Side-chain replacements in a minibinder against a TetR family regulator

The target was a TetR family transcriptional regulator from Pseudonocardia oroxyli.

Target sequence: MEQVATAAGISRKSLFTYFPSKSDLIWDRLAPYVEDLRNDLSRQDGPEGLDAAVHAIVEGISRWPEQRDVFRLHTRLVLTEPALVDLVEVRSRPWRSQLADYLSTSLGAGSALPEAMAYGCWRATLRGLQRWLDTDDDAPTSHVSAELRSLLVAAARLEACDYVQA

Starting binder sequence: PVTPAKERRIERLVREIQGEPDPDDVDDQIAYMFSQTIAADVLEEIGADDEDDDGELTPEERAAFDRLFLERLREKAQ

All structures and effects described here were computed, and none was measured by experiment.

1. E7D+A31Y was predicted to be severely damaging relative to the starting design. Binder E7, in helix 1, had lain against target R72 and L73 and formed a salt bridge with R72, while A31, in helix 2, fitted against target R12 and F16. The variant could not be placed reliably on the target. A shorter acid may fall short of the arginine, and tyrosine may crowd a site suited to alanine, but the two effects were not separated.

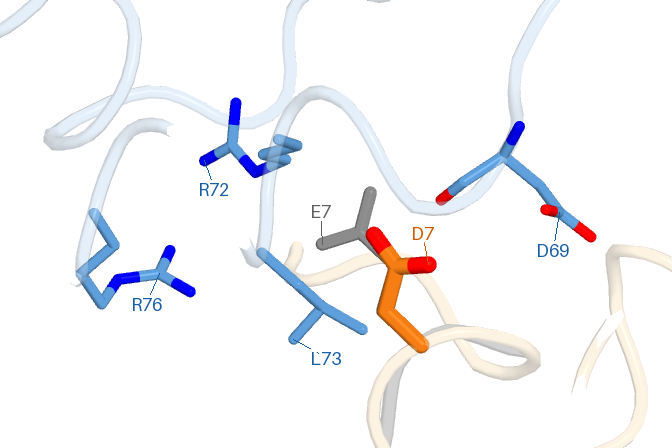
E7D near target D69, R72, L73 and R76, with the variant overlaid on the earlier pose, the old side chain gray, the new one orange and target residues blue. Each close-up shows one of several predicted models, with close polar atoms joined by dashes; the text goes by what most predictions agree on, which may be fewer bonds.

2. Q18A left predicted affinity about unchanged and was not kept. This helix 1 position retained its backbone hydrogen bond to target R12, but now rested against target F16 instead of R12. The pose shifted, and binder G19 lost its own hydrogen bond to R12. The glutamine side chain appeared dispensable.

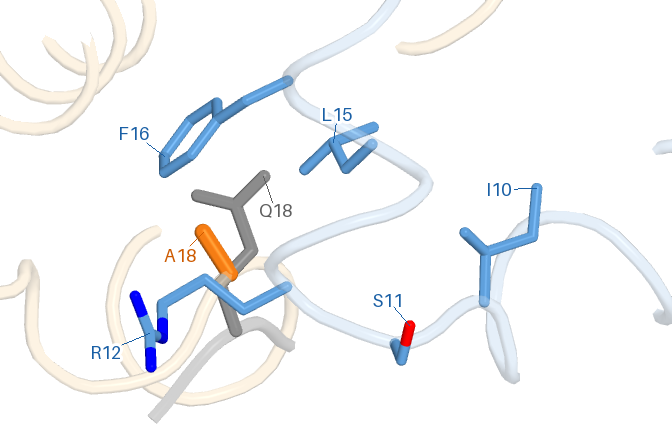
Q18A with target R12, L15 and F16.

3. P21W+A77L ranked far worse. Binder loop residue P21 had only grazed target R12, and A77, in helix 3, had sat against target Y18. No dependable pose emerged. Added bulk at either site, or loss of the proline's restraint on the loop, could have been responsible.

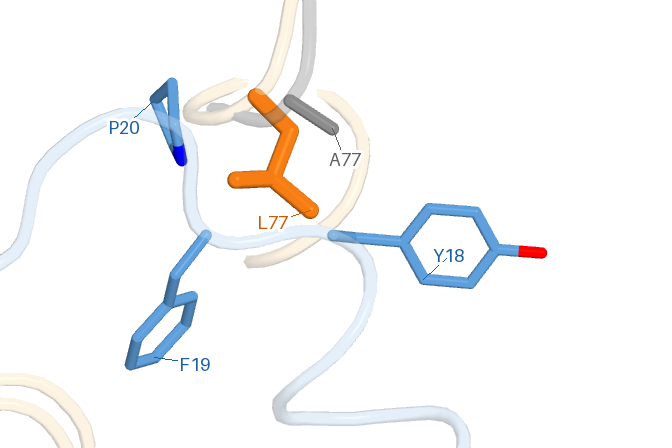
A77L beside target Y18, F19 and P20.

4. D27L+D66T greatly underperformed the starting design in silico. Binder D27, in helix 2, had contacted target F16 and K22, whereas D66, in helix 3, had scarcely reached target A7. The variant removed both negative charges and had no well-defined binding mode, leaving the cause unresolved.

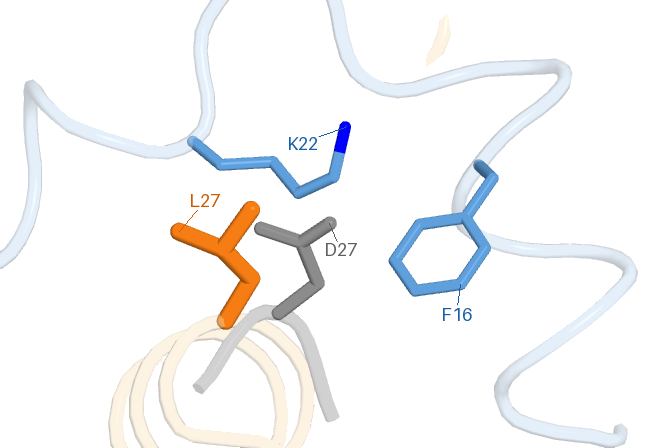
D27L near target F16 and K22, with the variant overlaid on the earlier pose.

5. With D28G, predicted affinity decreased sharply. The aspartate, in binder helix 2, had lain against target R12 and formed a salt bridge with it, and without that side chain the binder could not be positioned with confidence. The charge pair was probably an anchor, although glycine may also have loosened the helix.

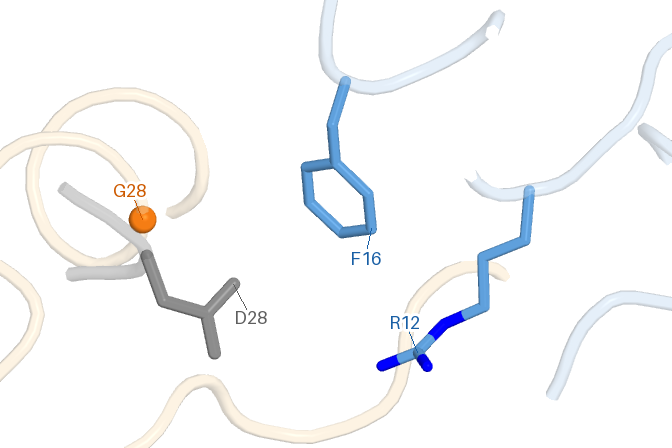
D28G with target R12 and F16.

6. E11Q ranked worse. Both side chains at this helix 1 position contacted target L73, while elsewhere binder K6 lay less closely against target D69 and binder T37 gained a hydrogen bond to target H74. These changes did not clearly explain the result. Since glutamine keeps the shape but drops the charge, attraction to nearby target R76 may have mattered.

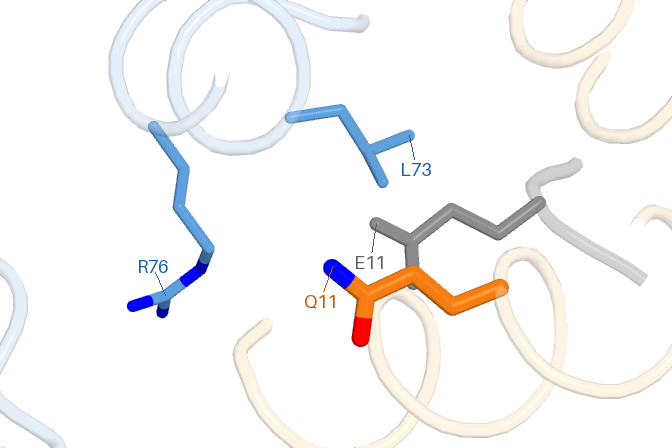
E11Q with target L73 and R76.

7. Y32F+T37I was predicted to destabilize the complex severely. In binder helix 2, Y32 had leaned on target L77, and T37 had lightly brushed target V70 and H74. No reliable pose was obtained. Each replacement removed a hydroxyl group, so polarity may be useful here, but neither was tested alone.

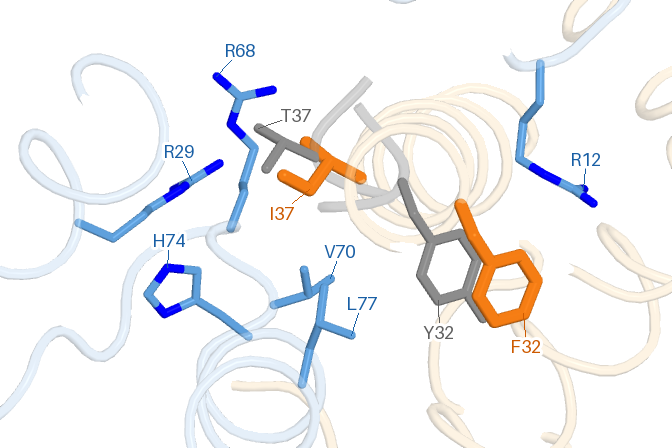
Y32F+T37I among target R12, R29, V70, H74 and L77.

8. Q36L increased predicted affinity and became the running best. Like the glutamine, the leucine in helix 2 lay against target L73, and a nonpolar side chain probably suited that greasy surface better than an amide. Binder V2 and I30 picked up contacts with target D69 and L87, respectively, and binder E7 formed a hydrogen bond to the target L73 backbone. In exchange, binder K6 lost its salt bridge with D69 and binder I10 its contact with L73.

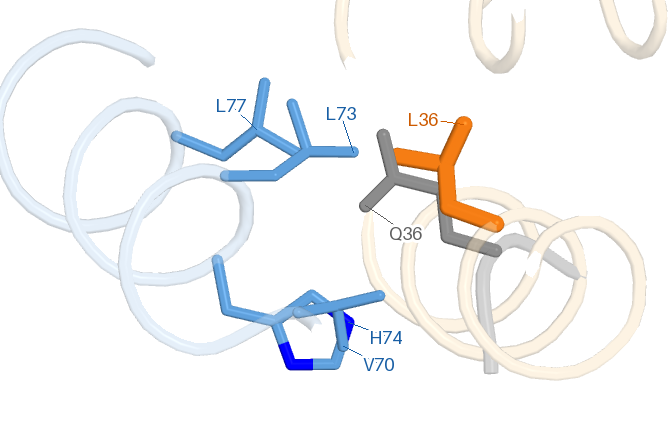
Q36L with target V70, L73, H74 and L77.

9. D27A+I30F underperformed the running best in silico. Binder position 27 gave up its contact with target K22 and only skimmed target F16. In the same helix, I30 had nestled against target L25, I26 and L87; the phenylalanine kept I26 and L87 but exchanged L25 for target S23 and L84. Binder M33 lost touch with L84, suggesting that the larger ring disturbed neighbouring packing, although its effect was not isolated.

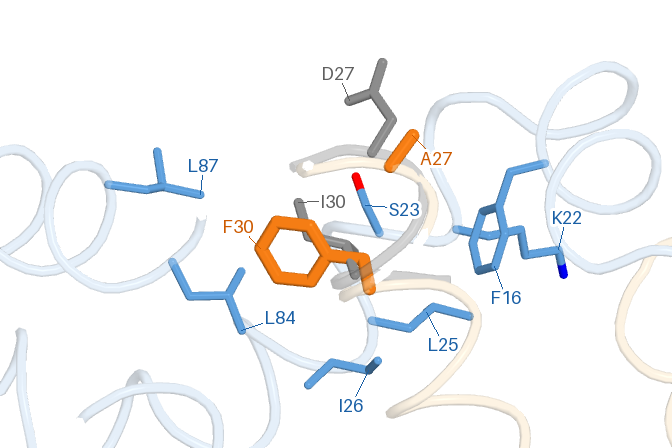
D27A+I30F with target F16, K22, S23, L25, I26, L84 and L87.

10. P4N+D27A was predicted to be advantageous and was carried forward with Q36L as the running best. In the binder's N-terminal loop, P4 had made only glancing contact with target R72 and D136, whereas the asparagine hydrogen-bonded to target D69. Binder V2 moved from D69 to target T135, and its backbone formed hydrogen bonds with target R72 and the target L133 backbone. Binder A27 still touched target K22. A better-seated N-terminus was a plausible explanation, though neither replacement could be credited alone. The presence of D27A here also made I30F the likelier liability in variant 9.

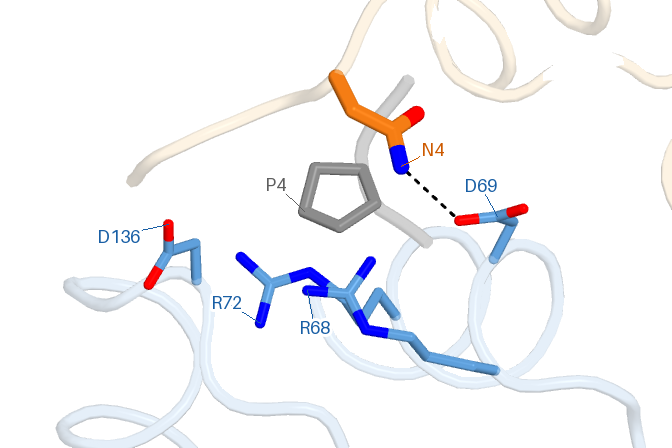
P4N with target R68, D69, R72 and D136.

11. I30K ranked far below the running best. The isoleucine had fitted against target K22, L25 and L87. The binder adopted a different pose, in which the lysine touched target A83 and formed a salt bridge with target D86. A positive charge was presumably unwelcome among leucines and beside another lysine, and the new ion pair did not compensate.

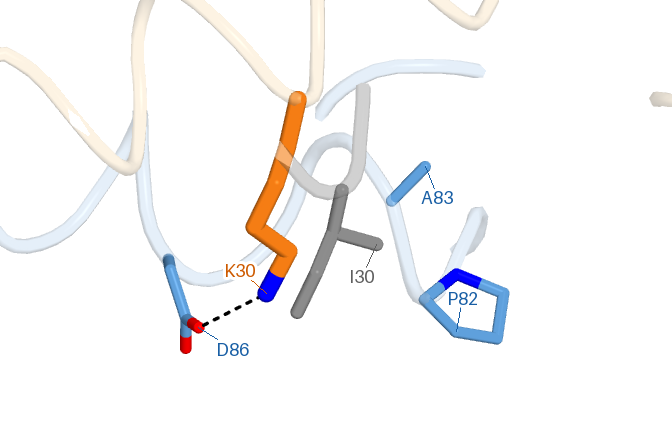
I30K near target P82, A83 and D86, with the previous binder overlaid on the new pose.

12. V2L+Q18L caused a large decrease in predicted affinity. Binder position 2 lost its backbone hydrogen bonds to target R72 and L133 and its contact with target T135, bonding through its backbone to target R76 instead. Binder position 18 traded packing against target R12 for a backbone hydrogen bond to it. Given that Q18A had been tolerated, displacement of the N-terminus seemed the likelier cause, but leucine at 18 could not be ruled out.

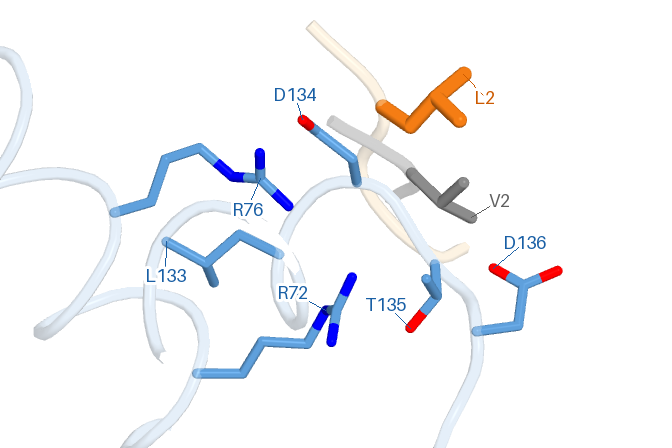
V2L with target R72, R76, L133 and T135.

13. F34Y was predicted to be tolerated, with no clear gain, and was not adopted. Either ring at this helix 2 position rested on target L25. The hydroxyl apparently found room but no useful partner.

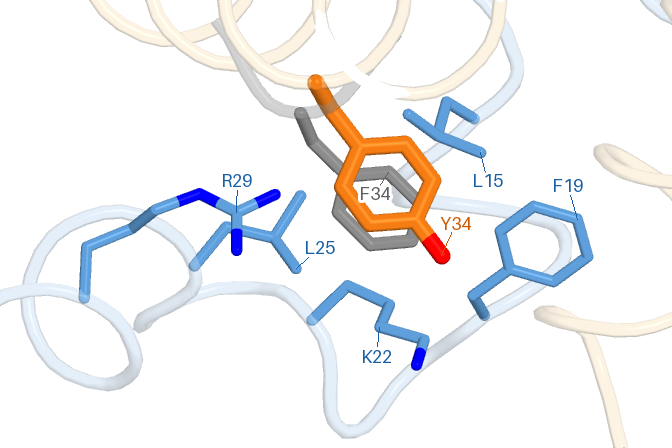
F34Y with target L15, F19, K22, L25 and R29.

14. For E51Y, predicted affinity decreased. The glutamate, in a binder loop, had sat close to the like charge of target D69, and the tyrosine made only marginal contact with target D69 and D136. Removing an apparent repulsion therefore did not help, and the contacts did not account for the loss.

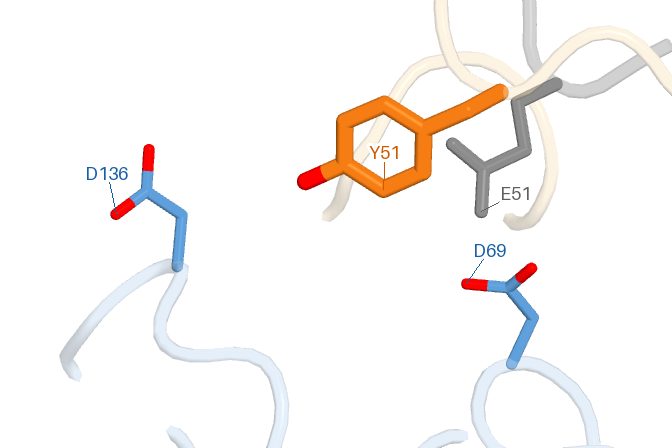
E51Y near target D69 and D136.

15. I17E+F34I ranked about level with the running best, which was retained. Binder position 17, in helix 1, had no persistent target contact with either side chain. I34 lay against target L25 as the phenylalanine had, and binder Q18 gained a hydrogen bond to target R12. Together with F34Y, this suggested that position 34 could supply hydrophobic contact without an aromatic ring.

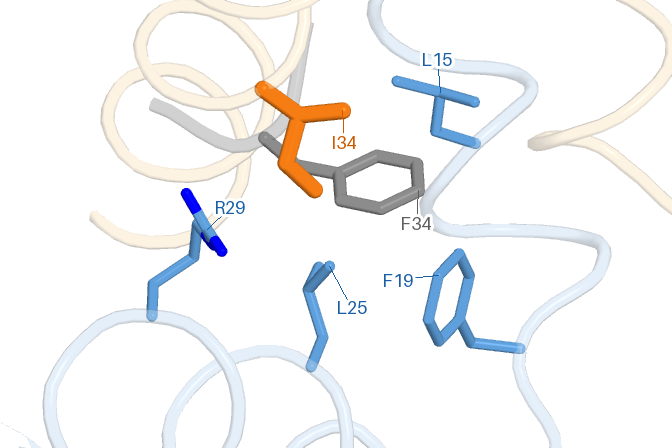
F34I with target L15, F19, L25 and R29.

16. K6E+E11T was predicted to destabilize the complex. In the running best, binder K6 formed a hydrogen bond with target Q67 and once again had a salt bridge with target D69; glutamate lost both and put a like charge beside D69. Binder E11 had contacted target L73 and paired with target R76, whereas threonine hardly reached L73. Binder E7 took over the pairing with R76, but binder V2 lost its hold on target R72, L133 and T135. Either replacement could have contributed.

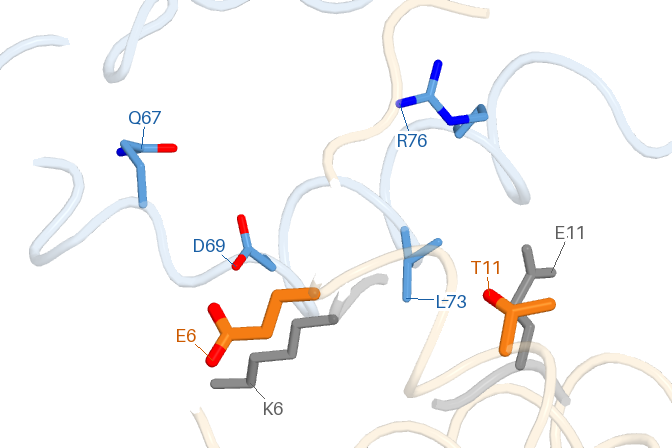
K6E+E11T with target Q67, D69, L73 and R76.

The best design overall was variant 10, carrying P4N+D27A+Q36L. It ranked far better than the starting design, and its interface was predicted with confidence.

Final binder sequence: PVTNAKERRIERLVREIQGEPDPDDVADQIAYMFSLTIAADVLEEIGADDEDDDGELTPEERAAFDRLFLERLREKAQ

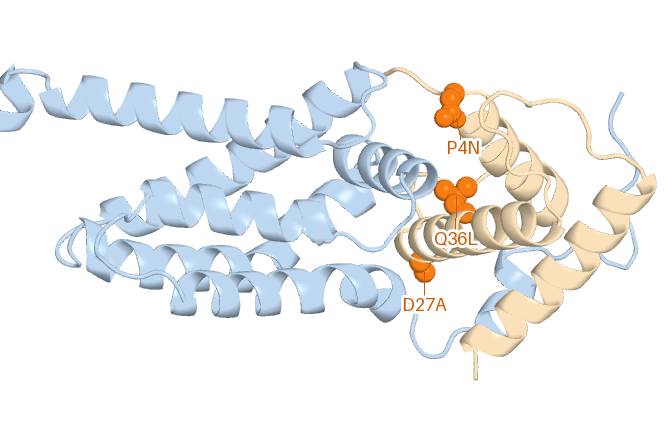
The whole final complex, with the target pale blue, the binder pale orange and side chains that differ from the start shown as orange spheres.

Against this target, the predictions favored a hydrophobic face on binder helix 2, bordered by complementary charges. That face comprised leucine at 36 against target L73, isoleucine at 30 against target L25 and L87, Y32 on target L77, and M33, never varied, among target I26, H74, V78 and L84. Position 34 accepted phenylalanine, tyrosine or isoleucine against target L25, while positions 17 and 18 appeared to offer some freedom.

Among polar contacts, single replacements supported keeping acids at binder 28 and 11, facing target R12 and R76. Paired replacements gave weaker support for E7 opposite target R72, for K6 and N4 beside target D69, and for V2 seated along target R72, L133 and T135.

The predictions disfavored lysine at binder 30, glycine at 28, glutamine at 11 and tyrosine at 51. With less certainty, since each came with another replacement, they also argued against an acid at 6, a ring at 30, extra bulk at 2, 21, 31 or 77, and removal of the hydroxyls at 32 and 37.